Biochemist: The target is the pyocin activator protein PrtN from Acinetobacter: MNSVRSKASQMMPSAIDIGLMLAMQYKRAIVPLALIIEDYMPHLSLKTANQRASKCDLPFPCFKIDGERSEYFVHLTEIATWLESLQKTSKQNWENIRC

The starting binder is a nanobody, numbered sequentially along its chain: QVQLQESGGGLVQAGGSLRLSCAASGYTSSINIMGWYRQAPGKEREFVAAISRLGSTNYADSVKGRFTISRDNAKNTVYLQMNSLKPEDTAVYYCAAKEIFSLRPDYWGQGTQVTVSS

Predicted starting complex, target first:
């Protein structure tokens, strides 16, 4: 009886976890906004990014650790949520074209 | 369509506290960030505080340490606890909501007046 093959196919991974990929890339729970901008929004200068962060004009909240003059940080989970939503929207647009 | 309804504004003496509420209704499934802005007479509207569905917060420097934003995702409601109020906090406070991809708020409430007397 060779039923083992069907069980093995059910256990195979099917997708890459964006949160895990980000954790491997940054290796910390909070990440300087400058790094997020460099990697994901390189069209923005850091000056513009900081201005947007101060007014909550980014798709994720930013915060400062050490008062007004410290740099902005972002929780990595907010970046994961943002990127996961971009992935979902791209798939939906592809499916909408087919109809 | 999303509707935002603020409540909890009023008159309070300097040093006092108020708690604002904002209930979102309608098609709220795409809303991620909710928050508060304020506009004093003769001034531009300015950011106060925001919170995501995950609970991450952002505060304007002028209110940090005095104001606390919180959220009840089951009720689609955000709260702004305002402590140690100053006359310069006097403004109309607007609730705002932002869809997950938006850089700026997509929806605004009608506003609630907060007046801090000296």
């Amino acid at each position: 009886m060779n039923s083992v093959r069907s069980k093995a196919s059910q256990m195979m991974p099917s997708a890459i976890d964006i949160g895990l990929m980000l954790a491997m890339q940054y290796k910390r729970a909070i990440v300087p906004l400058a790094l997020i901008i460099e990697d994901y929004m390189p069209h923005l200068s850091l000056k513009t990014a900081n201005q947007r962060a101060s007014k909550c004009d980014l798709p994720f909240p930013c915060f400062k650790i050490d008062g007004e003059r410290s740099e902005y940080f972002v929780h990595l989970t907010e970046i994961a949520t943002w990127l996961e939503s971009l992935q979902k929207t791209s798939k939906q647009n592809w499916e909408n074209i087919r109809c | 369509q999303v509707q935002l309804q603020e409540s909890g504004g009023g008159l309070v003496q300097a040093g006092g506290s108020l708690r604002l509420s904002c209930a979102a209704s309608g098609y709220t499934s795409s809303i991620n960030i909710m928050g508060w802005y304020r506009q004093a007479p003769g001034k531009e509207r300015e950011f106060v505080a925001a919170i995501s569905r995950l609970g991450s917060t952002n505060y304007a420097d002028s209110v940090k340490g005095r104001f606390t934003i919180s959220r009840d995702n089951a009720k689609n409601t955000v709260y702004l606890q305002m402590n140690s109020l100053k006359p310069e906090d006097t403004a109309v406070y607007y609730c705002a909501a932002k869809e997950i991809f938006s850089l700026r708020p997509d929806y605004w409430g009608q506003g609630t007046q907060v007046t801090v007397s000296s």

How does it sit?

Structural biologist: All structures and binding effects here are computational predictions, not measurements. The nanobody covers a target loop running from Cys56 to Lys64 and the neighbouring helices. Its CDR1 Ile33 rests on the loop's Phe60 and Pro61, CDR2 hydrogen-bonds to the target's Glu78 and Ala53, and CDR3 spans from the target's Asp57 to Thr89. In the framework, Phe47 lies against the target's Lys55 and Cys56, and Asp61 forms a salt bridge with the target's Lys64. This design is our first reference.

Biochemist: What does the substitution Arg53 to Tyr do in CDR2?

Structural biologist: Predicted binding is reduced, and the model finds no reliable pose. Arg53 has no consistent contact with the target, so the contacts don't explain the loss.

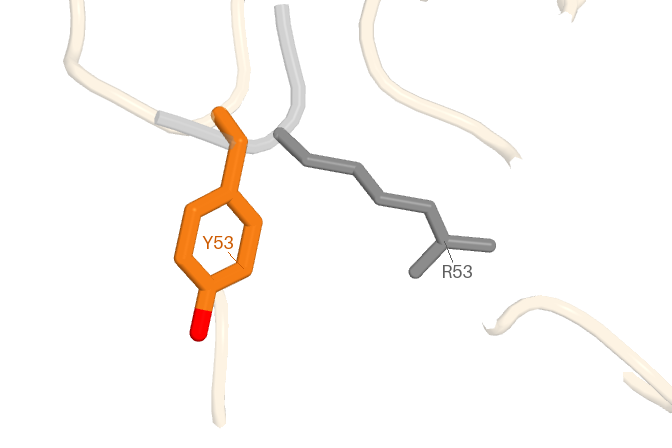
Arg53 to Tyr, with the old side chain gray and the new one orange; target residues, blue in these close-ups, are too distant to appear. Only one of the repeated predictions is pictured each time, with dashes for its possible hydrogen bonds; the text follows the consensus of the predictions, so the two can differ.

Biochemist: And Ser52 to Arg and Thr57 to Leu in CDR2, with Ser102 to Met and Arg104 to His in CDR3?

Structural biologist: That design is inferior by the score, with no dependable placement. Ser52 hydrogen-bonds to the target's Glu78 and Arg104 pairs with its Asp57, while Thr57 and Ser102 only graze the loop. Disturbing those polar links could be costly, but no single substitution can be blamed.

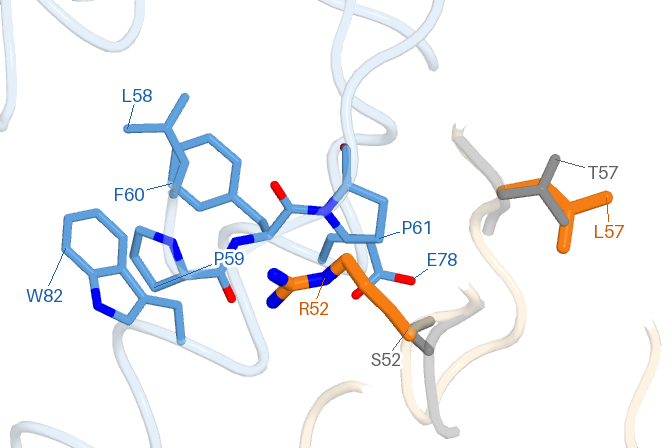
Ser52 to Arg and Thr57 to Leu, overlaid on the earlier pose near target Pro61 and Glu78.

Biochemist: What about Leu54 to Ile, Ser56 to Thr and Asn58 to Phe in CDR2, plus Leu103 to Val in CDR3?

Structural biologist: They are predicted to impair binding, and the pose becomes uncertain. In the reference, Leu54 and Ser56 meet the target's Glu78, and Leu103 covers its Leu58 and Pro59. Asn58 hydrogen-bonds to the target's Ala53 backbone, which phenylalanine's side chain cannot do, though that is only one possible cause.

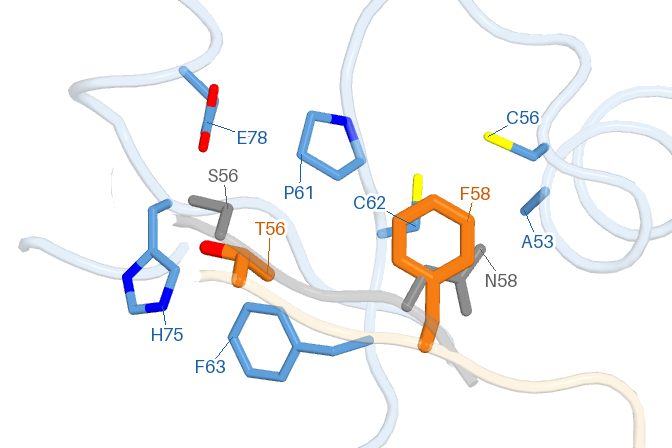
Asn58 to Phe and Ser56 to Thr, with target Ala53, Cys62 and Glu78.

Biochemist: Lys98 to Arg, in CDR3?

Structural biologist: A predicted loss, without a trustworthy pose. Lys98 hydrogen-bonds to the backbone of the target's Cys56 and Leu58. Arginine keeps the charge, but its broad, flat tip may not fit where lysine's compact amino group does.

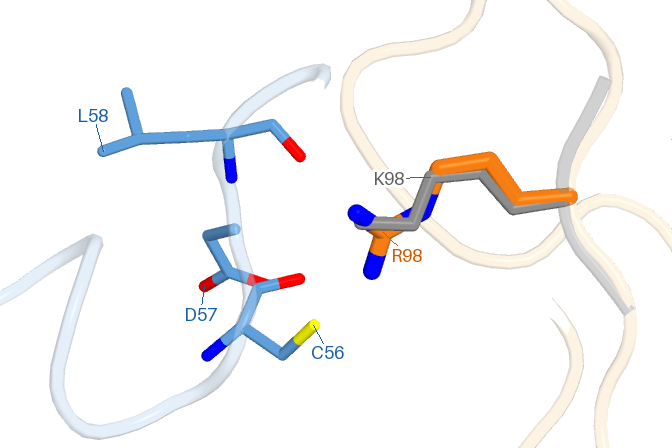
Lys98 to Arg, overlaid on the earlier pose beside target Cys56, Asp57 and Leu58.

Biochemist: Suppose we combine Ile33 to Gln, Leu54 to Thr, Ile100 to Ala and Arg104 to Tyr.

Structural biologist: Predicted binding weakens, and no convincing complex emerges. The changes shrink or make polar the side chains lying on the target's Phe60, Thr77 and Ser85, and remove the charge facing its Asp57. Any of these might contribute.

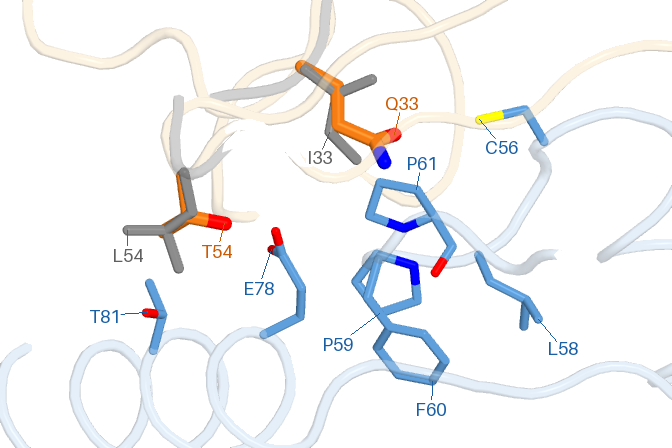
Ile33 to Gln and Leu54 to Thr, overlaid on the earlier pose near target Phe60, Pro61 and Glu78.

Biochemist: And Ser56 to Thr alone?

Structural biologist: It is inferior by the score, with an unresolved placement. Ser56 touches the target's Pro61 and hydrogen-bonds to its Glu78. Threonine retains the hydroxyl, so those contacts offer no clear explanation.

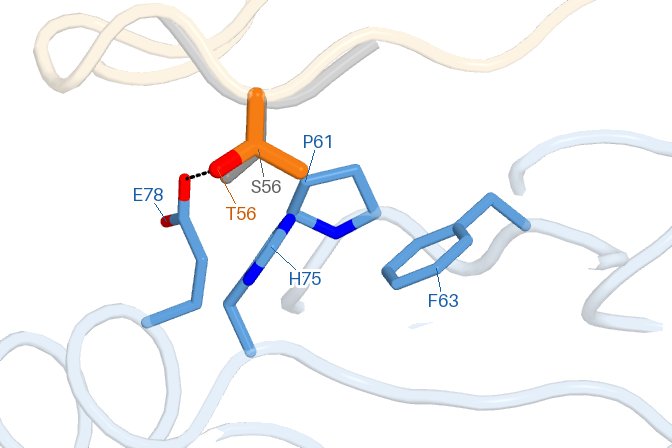
Ser56 to Thr, with target Pro61, Phe63, His75 and Glu78.

Biochemist: What happens with Ile100 to Val and Phe101 to Gly in CDR3?

Structural biologist: Predicted binding is improved, and this becomes the reference. Val100 keeps the contact with the target's Ser85 and adds Thr81. Phe101 lay against the target's Ser85, Leu86 and Thr89, whereas Gly101 only brushes Pro59, Trp82 and Ser85. Less bulk may let CDR3 settle against the helix, though the two substitutions aren't tested separately here.

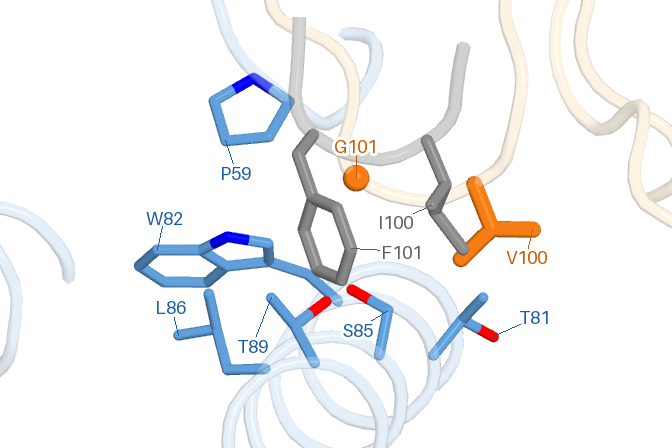
Phe101 to Gly and Ile100 to Val, with target Thr81, Trp82, Ser85 and Thr89.

Biochemist: From there, Gly101 to Tyr?

Structural biologist: A large predicted loss, with no reliable pose. Gly101 makes only glancing contact, so a ring there may crowd the target's helix or restrict the CDR3 backbone. That fits the earlier gain when phenylalanine was removed.

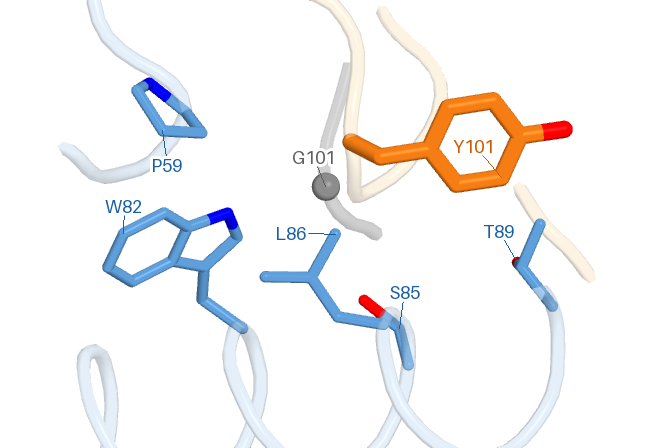
Gly101 to Tyr, with target Pro59, Trp82 and Ser85.

Biochemist: How does Asn58 to His fare?

Structural biologist: It is predicted to weaken binding sharply, and the model cannot place the binder confidently. Asn58 hydrogen-bonds to the target's Ala53 backbone and touches its Cys62. Histidine can also hydrogen-bond, but its ring may be hard to accommodate in this particular design.

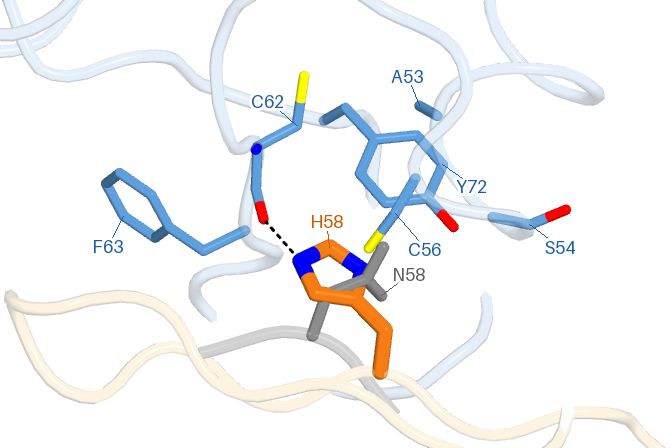
Asn58 to His, with target Ala53, Cys56 and Cys62.

Biochemist: And Ser102 to Gly?

Structural biologist: Predicted binding is greatly reduced, with no settled pose. Ser102 only skims the target's Leu58 and Pro59, so lost contact explains little. A second glycine beside Gly101 might leave CDR3 too flexible.

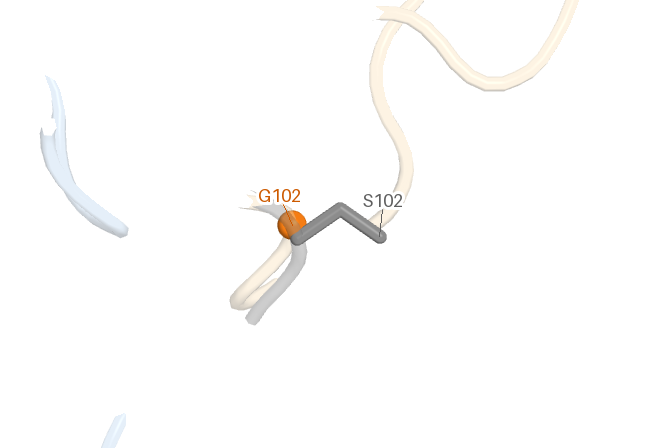
Ser102 to Gly, with no target residue near enough to draw.

Biochemist: What of Ile33 to Arg with Thr57 to Ser?

Structural biologist: The pair is far inferior by the score and yields no credible pose. Ile33 sits on the target's nonpolar Phe60 and Pro61, an unlikely home for a charge. Thr57 has just a light contact with the target's Cys62 and Phe63, so I suspect the arginine, without proof.

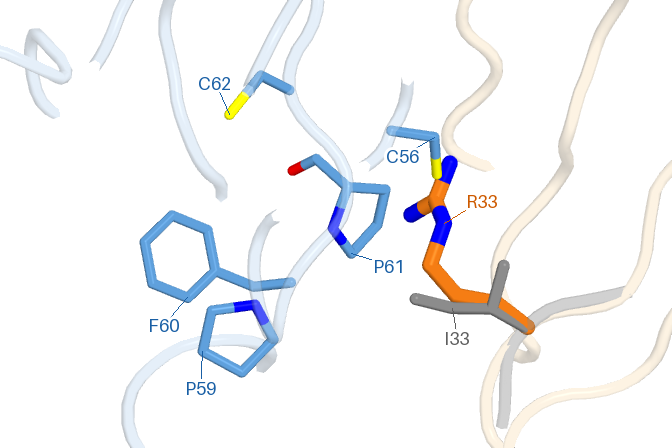
Ile33 to Arg, overlaid on the earlier pose near target Phe60 and Pro61.

Biochemist: Ser56 to Tyr?

Structural biologist: That is predicted to impair binding severely. In this reference Ser56 rests on the target's Pro61. Tyrosine reaches Phe63 and His75 instead, and the binder's Leu54 loses contact with the target's Glu78. The ring seems to gain its contacts by displacing CDR2.

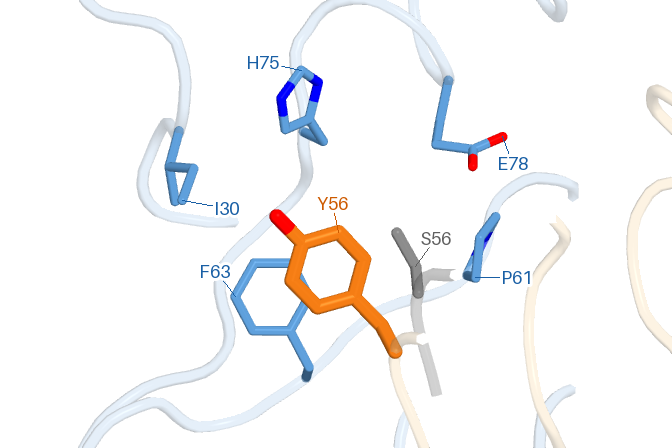
Ser56 to Tyr, with target Pro61, Phe63, His75 and Glu78.

Biochemist: Back in CDR3, what about Leu103 to Ile?

Structural biologist: A predicted gain, so it is carried into the reference. Leu103 lay on the target's Leu58 and Pro59, while Ile103 lies against its Asp57. Branching nearer the backbone may seat CDR3 better, although the contact shift alone doesn't account for the gain.

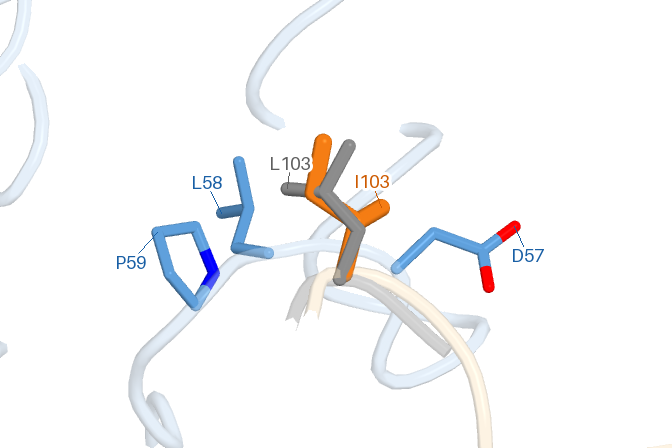
Leu103 to Ile, with target Asp57, Leu58 and Pro59.

Biochemist: Now take Arg53 to Tyr, Ser56 to Thr, Asn58 to His and Val100 to Ile together.

Structural biologist: The combination is predicted to strengthen binding and becomes the reference. His58 keeps the hydrogen bond to the target's Ala53 backbone, adds one to the Cys62 backbone, and nestles against Cys56 and Pro61. Thr56 preserves serine's hydrogen bond to the target's Glu78 and also reaches His75. Tyr53 has no stable target contact, and Ile100 keeps the target's Ser85 but gives up Thr81. The binder's Ile33 and Ser52 both lose touch with the target's Pro61.

Each of the three CDR2 substitutions was a predicted loss alone in an earlier reference. Their effects apparently depend on each other or on the altered CDR3, so none earns sole credit.

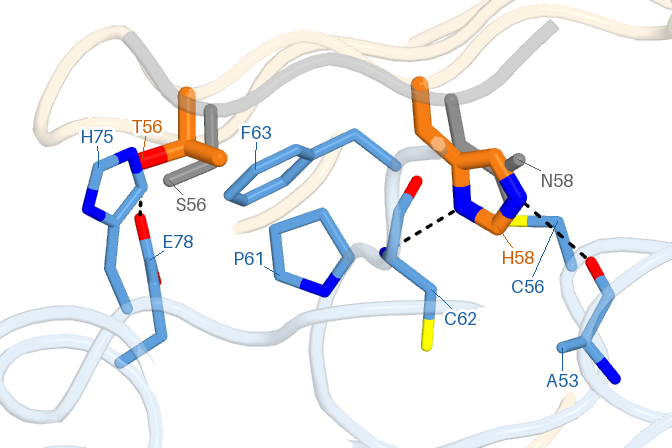
Asn58 to His and Ser56 to Thr, with target Ala53, Cys62, His75 and Glu78.

Biochemist: What does Ala50 to Pro do in CDR2?

Structural biologist: Predicted binding drops steeply, and the pose is uncertain. Ala50 has only a faint contact with the target's Cys56. Proline restricts the backbone and lacks an amide hydrogen, so it may distort the strand leading into the loop.

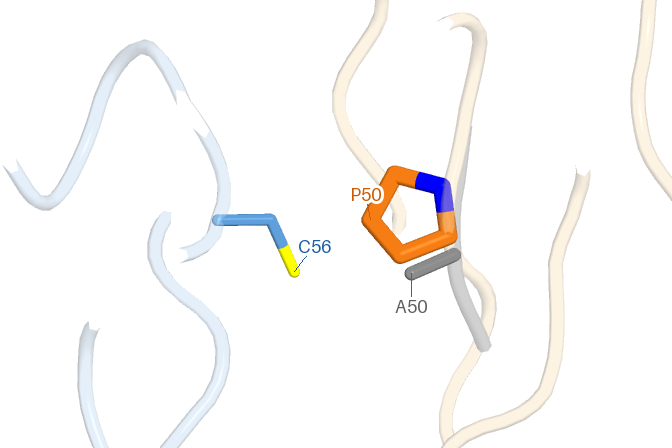
Ala50 to Pro, beside target Cys56.

Biochemist: And Asn32 to Arg in CDR1, with Gly101 to Tyr?

Structural biologist: That design is far inferior by the score. Asn32 only grazed the target's Glu78 and Thr81, whereas Arg32 forms a salt bridge with Glu78 and hydrogen-bonds to the Pro59 and Glu78 backbone. Tyr101 trades glycine's light contacts with the target's Pro59 and Trp82 for one with Thr89, still brushing Ser85. Tyrosine's earlier result makes it the likelier cause, and arginine's own effect remains unknown.

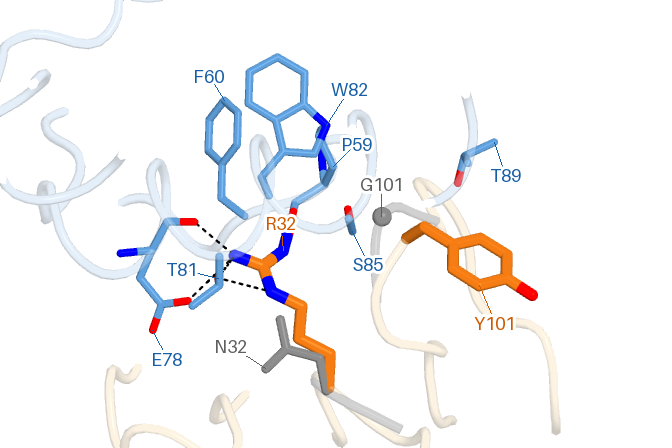
Asn32 to Arg and Gly101 to Tyr, with target Pro59, Glu78, Ser85 and Thr89.

Biochemist: How about Ile33 to Lys, Thr57 to Asn, Ser102 to Leu and Arg104 to Phe?

Structural biologist: A large predicted loss, with no dependable complex. Thr57 and Ser102 scarcely meet the target, but lysine brings a charge to the position facing its Phe60, and phenylalanine cannot make Arg104's salt bridge to its Asp57. Removing Arg104's possible repulsion with the target's Arg52 does not rescue the combination.

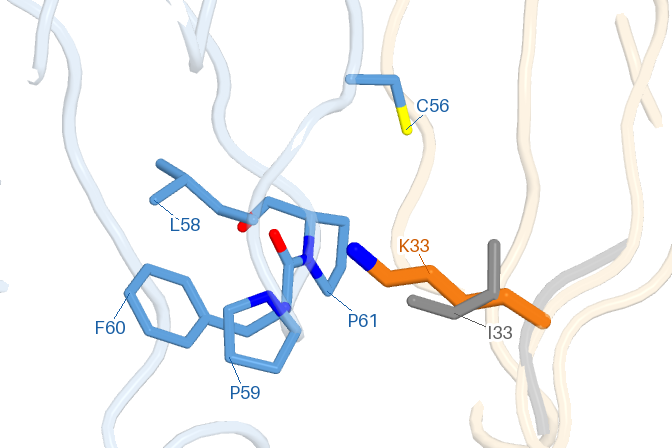
Ile33 to Lys, overlaid on the earlier pose near target Phe60 and Pro61.

Biochemist: And Thr56 to Arg with His58 to Ile?

Structural biologist: Predicted binding is much reduced. Arg56 still touches the target's His75 and Glu78, but loses Pro61 and the hydrogen bond to Glu78. Ile58 stays against the target's Cys56 and Pro61 without histidine's bonds to the backbone. Elsewhere, the binder's Ser52 regains Pro61, but Leu54 leaves Glu78, and the framework's Asp61 and Lys64 both lose their links to the target's Lys64. Losing so much polar anchoring plausibly outweighs the packing that remains.

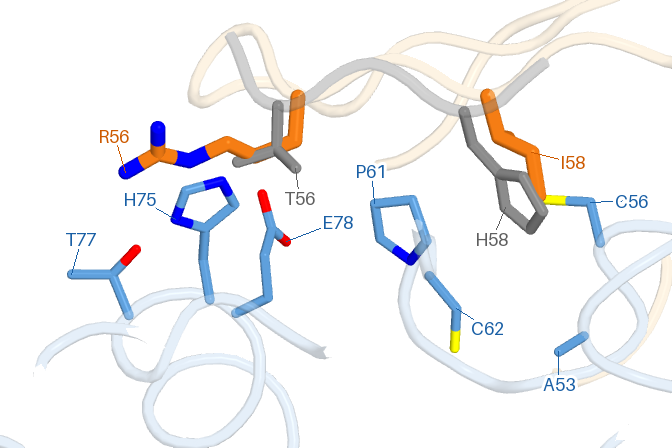
His58 to Ile and Thr56 to Arg, with target Ala53, Cys62, His75 and Glu78.

Biochemist: Which design is best overall?

Structural biologist: The one carrying Tyr53, Thr56, His58, Gly101 and Ile103, with position 100 back to isoleucine. Its predicted binding is far better than the start's, though confidence in the interface is only moderate. Its sequence is: QVQLQESGGGLVQAGGSLRLSCAASGYTSSINIMGWYRQAPGKEREFVAAISYLGTTHYADSVKGRFTISRDNAKNTVYLQMNSLKPEDTAVYYCAAKEIGSIRPDYWGQGTQVTVSS

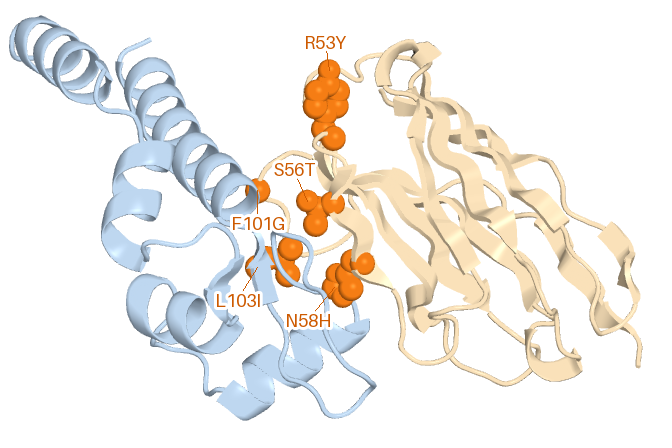
The final complex, with the target pale blue, the binder pale orange and side chains that differ from the start as orange spheres.

Biochemist: So what does this target want from a binder?

Structural biologist: The predictions favor hydrogen bonds to its exposed backbone: from the binder's Lys98 to Cys56 and Leu58, and from His58 to Ala53 and Cys62. The target's Glu78 suits small hydroxyl side chains at binder positions 52 and 56, though Thr56 and His58 are favored only in combination with other changes. The best design also retains complementary charges, with Arg104 facing the target's Asp57 and Asp61 facing its Lys64.

Around those links, the predictions favor nonpolar packing from the binder's Ile33, Phe47, Leu54, Ile103 and an isoleucine or valine at 100, along with glycine at 101 and serine at 102. They disfavor bulky side chains at 56 and 101, arginine at 98, proline at 50 and glycine at 102. More tentatively, since these changes only came in groups, they argue against polar or charged residues at 33, nonpolar ones at 58, and giving up Arg104.